The target was a bacterial VOC domain-containing protein: MKISHVAIWTRDLEVMRDFYCTYFHGMANEKYVNERKGFESYFLRLDGETSIELMRRVDITGVPAAGATGYAHIAFDAGSKEAVDNMTARLAASGLTHIDGPRTTGDGYYESVFLDPEGNMIEITC

The starting nanobody (VHH), numbered sequentially along its chain, was: DVQLQESGGGLVQAGGSLRLSCAASGSVSRFFVMGWWRQAPGKEREFVARIINQRLIKLADSVKGRFTISIDSAENTLALQMNRLKPEDTAVYYCFASSSGDYWGQGTQVTVSS

In silico complex, binder last:
């Protein structure tokens, strides 16, 4: 059993596509549009097999409540400490919210933690 | 390849206004992110404002309500309108841009006198 993809609701689909394409080697397919449902999506391939699905629908206007249960973050394997440090510098200089790191965690990962443009938690790790 | 050049800095009295501009070699629309950072003497460079895809804006809390960031399509520049300036806004202001790579300008001095 492998994870095929993970999906993210977005408020600005194009900003989010361009974010993951710019910093995470995302390669987007052609936009899917279902006008009847007011739905649009992209699938982004990264360097591995798992894809990210970015979705927008006209009725999705809320934001996640702080402290709610559910999916917490997506962790991206950068492959090396140098790559984690480089990505950390790029995201920070771009004004993305930096939450923590880079540092070695208690379970031995070297990681840095950010929010994406819409406040979803992402980890850059190796 | 990418050159960023700031302009519009200078000396201004507290309460006054300045407009900074940043010109890039080529079109400003080529960048995913453009923004402004500043560095006061003896301090670390700090975030001021950025704009993503020419529309998604973030401002530092210390400048919200006073500063406005925008893309000027007619002039092909990134702009920072700074109103109600305070002495603590005194710094060198740097233009930043990101796409496949990251680029910084040389900086422009803003001095706010009391």
């Amino acid at each position: 059993m492998k994870i095929s993809h993970v999906a993210i609701w977005t408020r600005d689909l194009e900003v989010m596509r361009d974010f993951y394409c710019t910093y995470f080697h995302g390669m987007a397919n052609e936009k899917y549009v279902n006008e009847r449902k007011g739905f649009e999506s992209y699938f982004l391939r990264l360097d591995g097999e798992t894809s990210i699905e970015l979705m927008r629908r006209v009725d999705i206007t809320g934001v996640p409540a702080a402290g709610a249960t559910g999916y917490a973050h997506i962790a991206f394997d950068a492959g090396s400490k140098e790559a984690v440090d480089n990505m950390t510098a790029r995201l920070a200089a771009s004004g993305l919210t930096h939450i923590d790191g880079p540092r070695t965690t208690g379970d031995g990962y070297y990681e840095s933690v950010f929010l994406d443009p819409e406040g979803n938690m992402i980890e850059i790790t190796c | 390849d990418v050159q960023l050049q700031e302009s519009g800095g200078g000396l201004v009295q507290a309460g006054g206004s300045l407009r900074l501009s940043c010109a890039a070699s080529g079109s400003v629309s080529r960048f995913f992110v453009m923004g402004w950072w500043r560095q006061a003497p003896g301090k670390e460079r700090e975030f001021v404002a950025r704009i993503i895809n020419q529309r998604l804006i973030k401002l530092a809390d210390s400048v919200k309500g006073r500063f406005t960031i925008s893309i000027d399509s007619a002039e092909n520049t990134l702009a920072l309108q700074m109103n109600r300036l305070k002495p603590e806004d005194t710094a060198v202001y740097y233009c930043f841009a990101s796409s496949s790579g990251d680029y910084w300008g040389q900086g422009t001095q803003v001095t706010v006198s009391s």

Nothing was measured in the lab: the structures were predicted, and each effect was judged by a computed score for the interface.

The first mutant, Ser99→Arg in the binder's CDR3, ranked far worse than the starting design. Ser99 had hydrogen-bonded through its backbone to target Arg90, and with arginine there no reliable complex was predicted. A long, positively charged side chain may have been hard to accommodate so near another arginine.

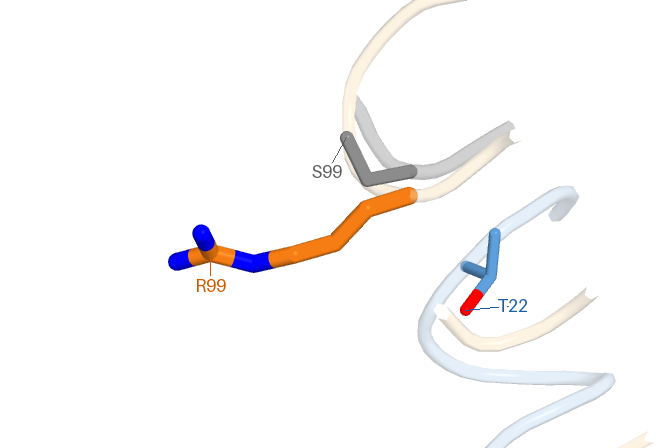
Ser99→Arg is shown with target Thr22, with the old side chain in gray, the new one in orange and the target in blue. In every panel, a dashed line is a polar contact in that particular model; some don't hold up in repeat predictions, and the text doesn't count them.

Leu56→Phe in CDR2 brought a large predicted loss. Leucine had rested against Val15 on a target helix, whereas the mutant could not be placed on the target with confidence. The rigid aromatic ring was probably the wrong shape for this spot.

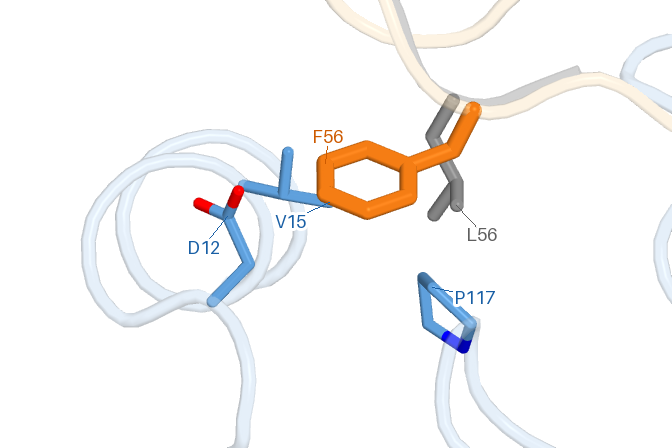
Leu56→Phe is shown with target Asp12, Val15 and Pro117.

Phe32→Tyr + Asn53→Glu, in CDR1 and CDR2, was predicted to bind far worse. Phe32 had lain against target Asp18, Phe19, Thr22 and Tyr23, while Asn53 had touched Val15 and hydrogen-bonded to Asp18. The mutant had no dependable binding mode. Glutamate may have repelled Asp18, or the tyrosine hydroxyl may have fitted poorly, but neither edit was tested alone.

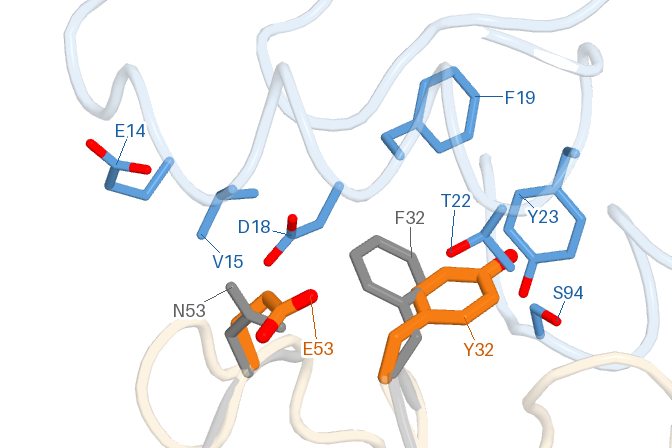
Phe32→Tyr + Asn53→Glu is overlaid on the earlier pose, with target residues including Val15, Asp18, Phe19 and Tyr23.

The predicted effect of Ser98→Ile in CDR3 was strongly negative. The serine had formed hydrogen bonds with target Tyr23 and Arg90, and the mutant's position on the target was uncertain. Isoleucine both removed the hydroxyl and added branched bulk, which plausibly crowded these residues.

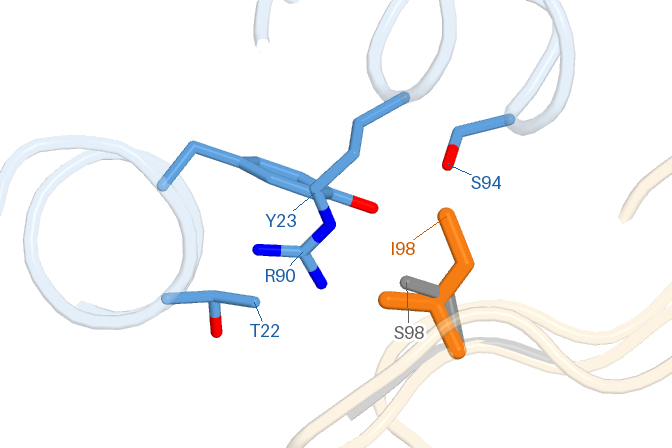
Ser98→Ile is overlaid on the earlier pose, with target Thr22, Tyr23, Arg90 and Ser94.

Leu56→Met in CDR2 gave a predicted gain and replaced the starting design as the current lead. Methionine kept the contact with target Val15 and also reached Pro117 in a target loop. Its flexible, unbranched chain seemed able to follow this nonpolar surface in a way that the phenylalanine ring could not.

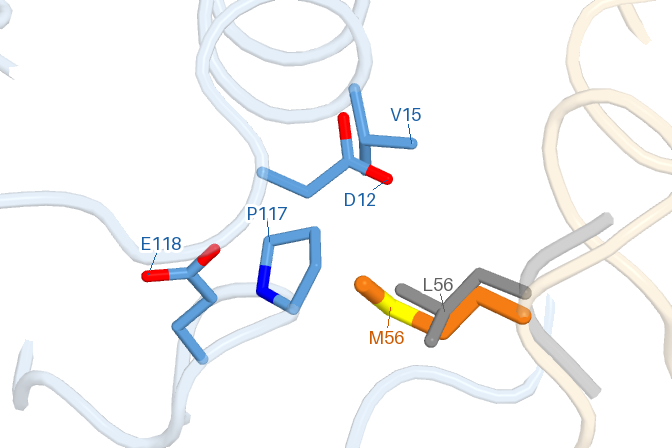
Leu56→Met is shown with target Asp12, Val15, Pro117 and Glu118.

Asp102→Leu in CDR3 ranked about level with the current lead and was not kept. The salt bridge to target Arg90 disappeared, as did the hydrogen bond from binder Ser98 to that arginine. In exchange, Leu102 and binder Trp104 both settled against target Ala93. The new nonpolar contacts may have offset the lost polar ones.

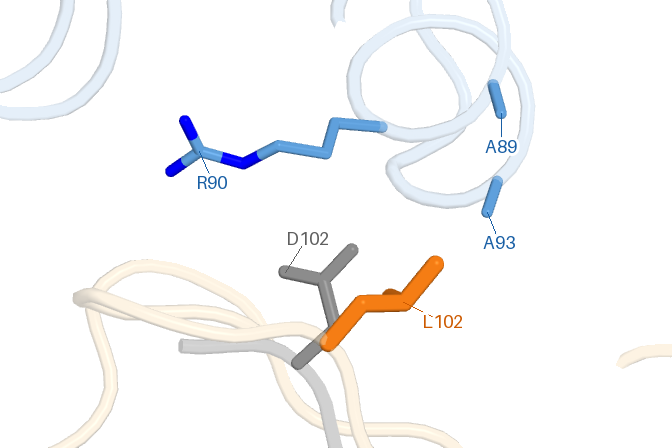
Asp102→Leu is shown with target Ala89, Arg90 and Ala93.

With Phe96→Tyr in CDR3, the design was far inferior by the score. Phenylalanine had sat against Ala93 and Ser94 at the end of a target helix, and the mutant yielded no trustworthy complex. The only addition was a hydroxyl, which suggested that the ring tip lacked either room or a partner for a polar group.

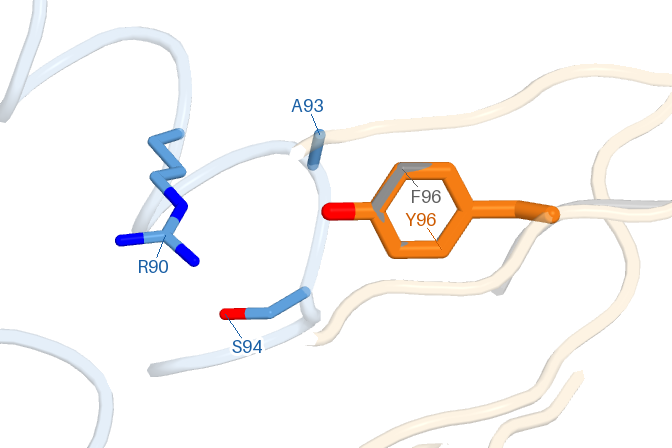
Phe96→Tyr is shown with target Arg90, Ala93 and Ser94.

Ser100→Ala in CDR3 left the ranking essentially unchanged, and the current lead kept its serine. Both residues only grazed target Arg90, so the hydroxyl appeared to contribute little to the interface.

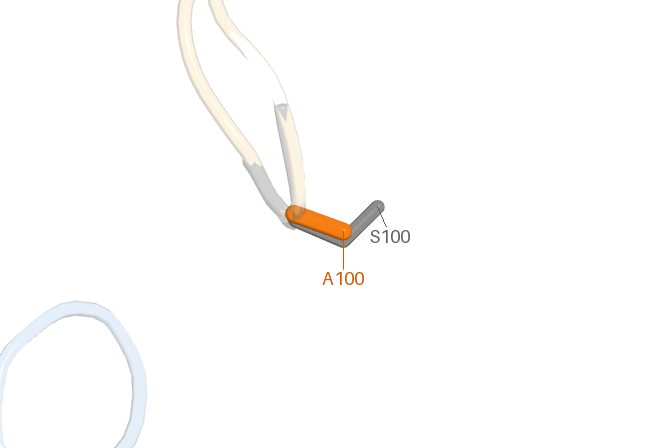
Ser100→Ala is shown with no target residue close enough to be drawn.

Ile52→Val in CDR2 was predicted to bind far worse. Isoleucine had pressed against target Val15 and Pro117, and with valine the binder found no convincing placement. Valine is just as branched but one carbon shorter, so it may have fallen short of this hydrophobic patch.

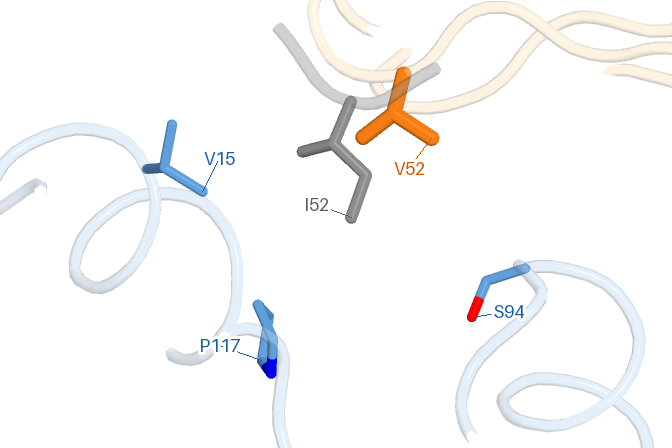
Ile52→Val is shown with target Val15, Ser94 and Pro117.

Gln54→Gly in CDR2 ranked better and joined Met56 in the current lead. Neither residue made a lasting contact with the target, so the contacts did not explain the gain. Glycine allows backbone angles that other residues disfavor and may have eased the turn of the loop.

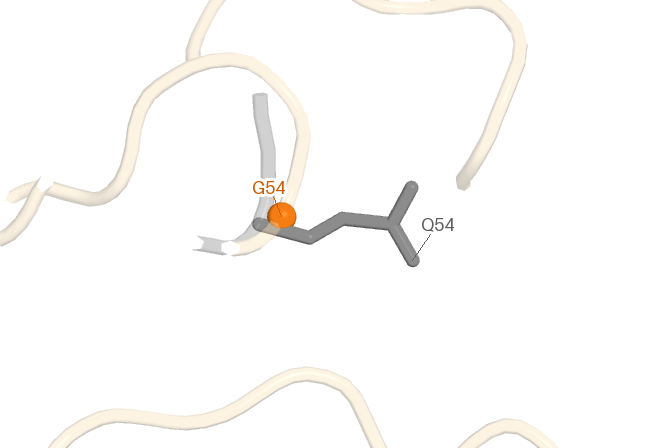
Gln54→Gly is shown with no target residue near enough to be drawn.

A large predicted loss followed Ser98→Lys in CDR3. Where serine had hydrogen-bonded to target Tyr23 and Arg90, lysine left the complex poorly defined. Its charge could have been repelled by Arg90, but uncharged isoleucine had fared similarly, making excess size the simpler shared explanation.

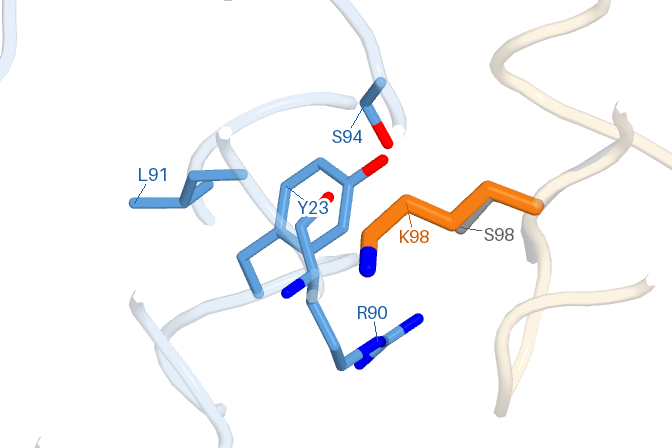
Ser98→Lys is overlaid on the earlier pose, with target Tyr23, Arg90, Leu91 and Ser94.

Val33→Ala in CDR1 ranked far worse than the current lead. Valine had leaned on target Ser94, and the alanine mutant could not be positioned reliably. Trimming the side chain may have opened a gap at the interface or removed support from the neighboring binder residue Phe32.

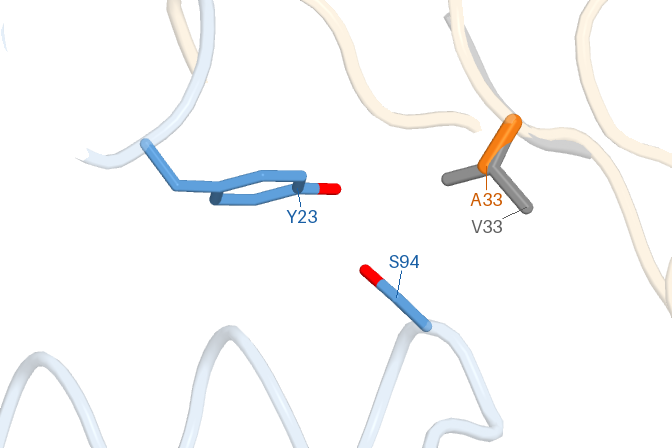
Val33→Ala is shown with target Tyr23 and Ser94.

Lys58→Arg in CDR2 had a negative predicted effect. Lysine had hydrogen-bonded both to the backbone of target Gly95 and to Thr97 in the same loop. Arginine kept only the Gly95 bond, although binder Arg50 now also lay against Gly95. Since the charge was unchanged, lysine's compact amino group probably suited the spacing of the two partners better than the broad guanidinium did.

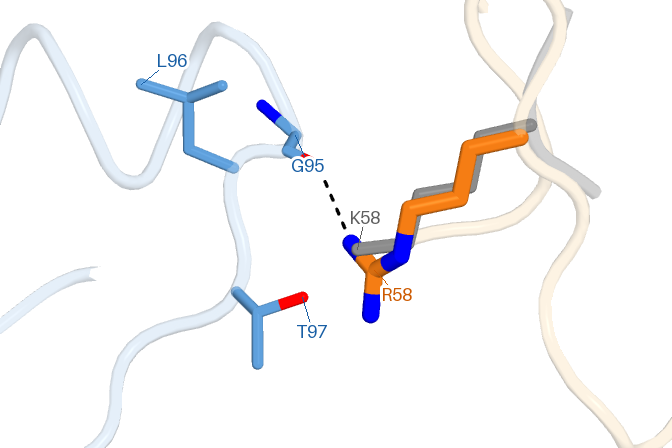
Lys58→Arg is shown with target Gly95, Leu96 and Thr97.

The CDR2 mutant Arg50→Leu was far inferior by the score. Arginine had only brushed target Ser94 and Gly95, yet its replacement left no credible model of the complex. Such light contacts did not account for the loss, and Arg50 may instead have held nearby binder side chains in place.

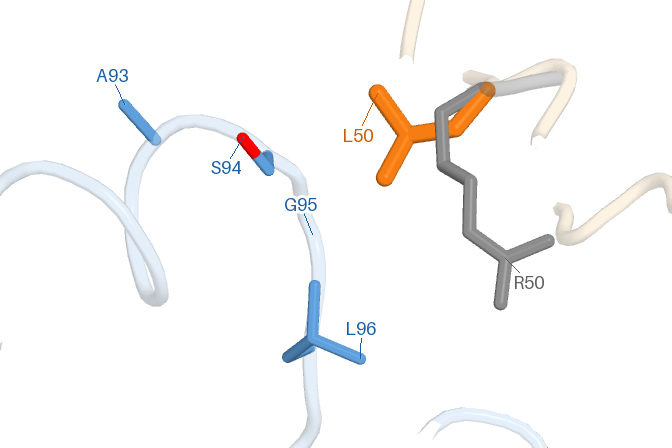
Arg50→Leu is overlaid on the earlier pose, with target Ala93, Ser94, Gly95 and Leu96.

Ile52→Leu in CDR2 was predicted to bind better and was carried into the current lead. Leucine covered the same target residues, Val15 and Pro117, and binder Phe32 gained a contact with Val15. Taken with the valine mutant, this suggested that the position needed the full bulk of isoleucine, and that moving the branch farther from the backbone gave a closer fit around Val15.

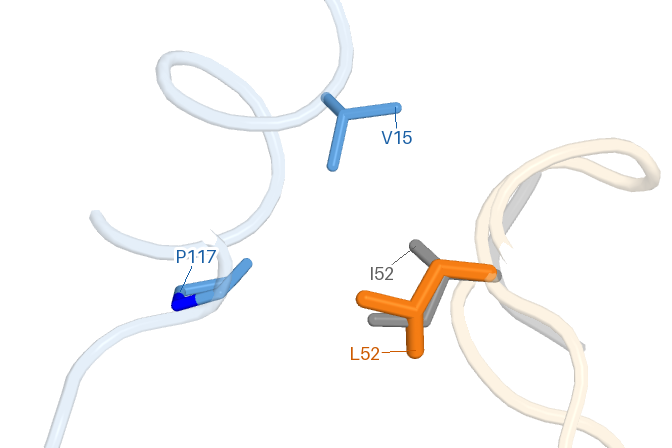
Ile52→Leu is shown with target Val15 and Pro117.

For Phe96→Trp in CDR3, the predicted effect was strongly negative. The phenyl ring's seat on target Ala93 and Ser94 gave way to an uncertain binding arrangement. As with tyrosine, the larger side chain probably exceeded the space available against the helix.

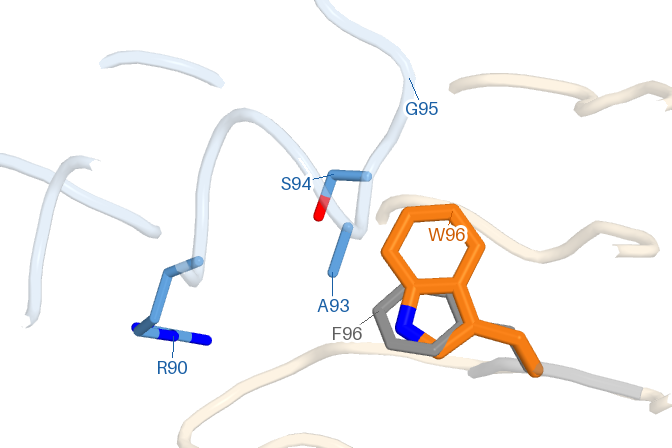
Phe96→Trp is overlaid on the earlier pose, with target Arg90, Ala93, Ser94 and Gly95.

Phe32→Val + Asp102→Trp, in CDR1 and CDR3, produced a large predicted loss. In the current lead, Phe32 had spanned target Val15, Asp18, Phe19, Thr22 and Tyr23, and Asp102 had formed a salt bridge with Arg90. No reliable complex emerged for the mutant. Loss of the broad ring was a plausible cause, since position 102 had tolerated leucine, but tryptophan is much larger and the two effects could not be separated.

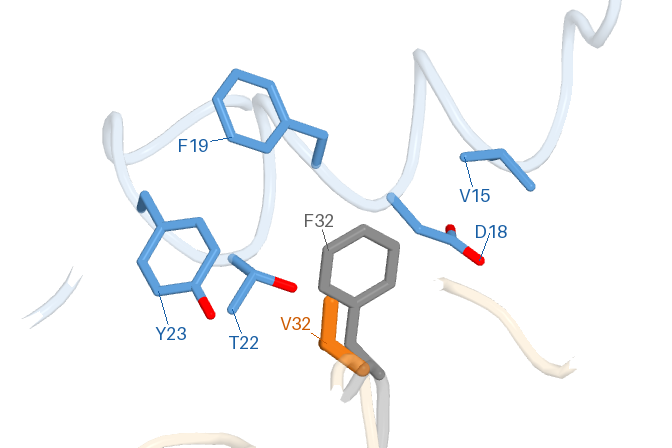
Phe32→Val is overlaid on the earlier pose, with target Val15, Asp18, Phe19, Thr22 and Tyr23.

Asn53→Ser + Ser98→Ala, in CDR2 and CDR3, was superior by the score and became the current lead. Ser53 kept the hydrogen bond to target Asp18 while giving up asparagine's contact with Val15. Ala98 lost the hydrogen bonds to target Tyr23 and Arg90 and only skimmed those residues and Ser94. Neither edit could be credited alone. Still, the Ser98 bonds were dispensable in this pairing, which supported the idea that isoleucine and lysine had been too large.

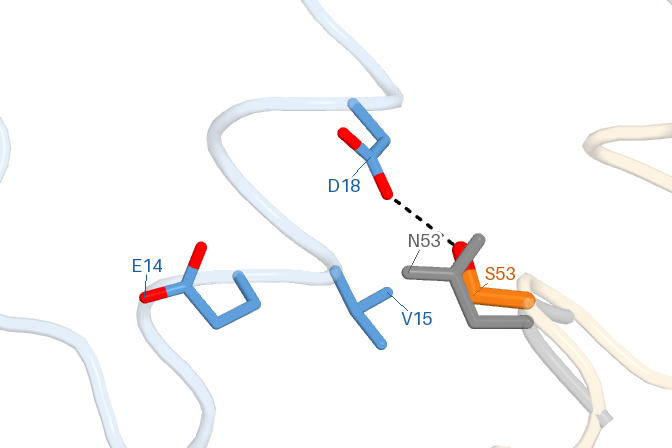
Asn53→Ser is shown with target Glu14, Val15 and Asp18.

Phe96→Met in CDR3 ranked worse and was dropped. Methionine stayed against target Ala93 but lost Ser94, and binder Asp102 no longer packed against target Arg90. The loss was smaller than with tyrosine or tryptophan, perhaps because a flexible chain could fit the space without filling it as well as the flat phenyl ring.

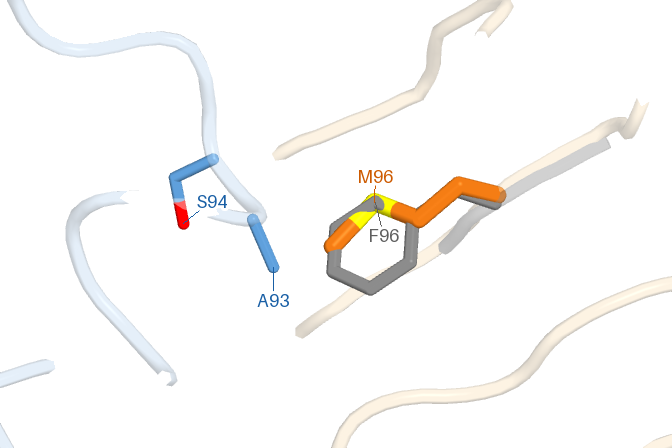
Phe96→Met is shown with target Ala93 and Ser94.

The best design overall carried Ile52→Leu + Asn53→Ser + Gln54→Gly + Leu56→Met + Ser98→Ala. It ranked far better than the starting design, and its interface was predicted with confidence. Its sequence was: DVQLQESGGGLVQAGGSLRLSCAASGSVSRFFVMGWWRQAPGKEREFVARILSGRMIKLADSVKGRFTISIDSAENTLALQMNRLKPEDTAVYYCFAASSGDYWGQGTQVTVSS

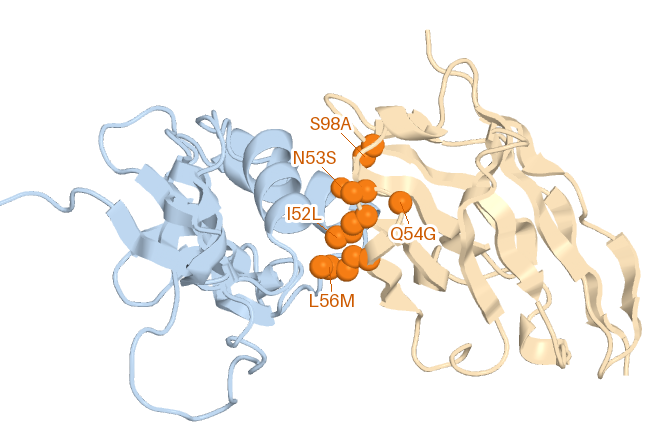
The whole final complex is shown with the target in pale blue, the binder in pale orange and the side chains that differ from the start as orange spheres.

Against this target, the predictions favored closely fitted nonpolar side chains on two patches. On one, binder Leu52 and Met56 covered target Val15 and Pro117, while Phe32 lay along the helical surface from Val15 to Tyr23. On the other, binder Val33 and Phe96, with the unedited framework residues Trp37 and Phe47, covered target Ala92 to Gly95. Phenylalanine ranked above every alternative tried at position 96.

Around these patches, the favored binder had a small, neutral hydrogen-bond donor at 53 for target Asp18 and lysine at 58 for target Gly95 and Thr97. It also had glycine at 54, arginine at 50 and a small residue at 98. Salt bridges joined binder Arg55 to target Asp12 and binder Asp102 to target Arg90, though the former was never tested and the latter could be traded for nonpolar contact.

The predictions argued against shortening binder residues 33 or 52, putting a phenyl ring at 56, enlarging 96 or 98, replacing Arg50 with leucine, or placing long, positively charged side chains at 98 or 99 near target Arg90. Even conservative edits could bring large predicted losses, so the favored side chains appeared to need the right size and shape as well as the right chemistry.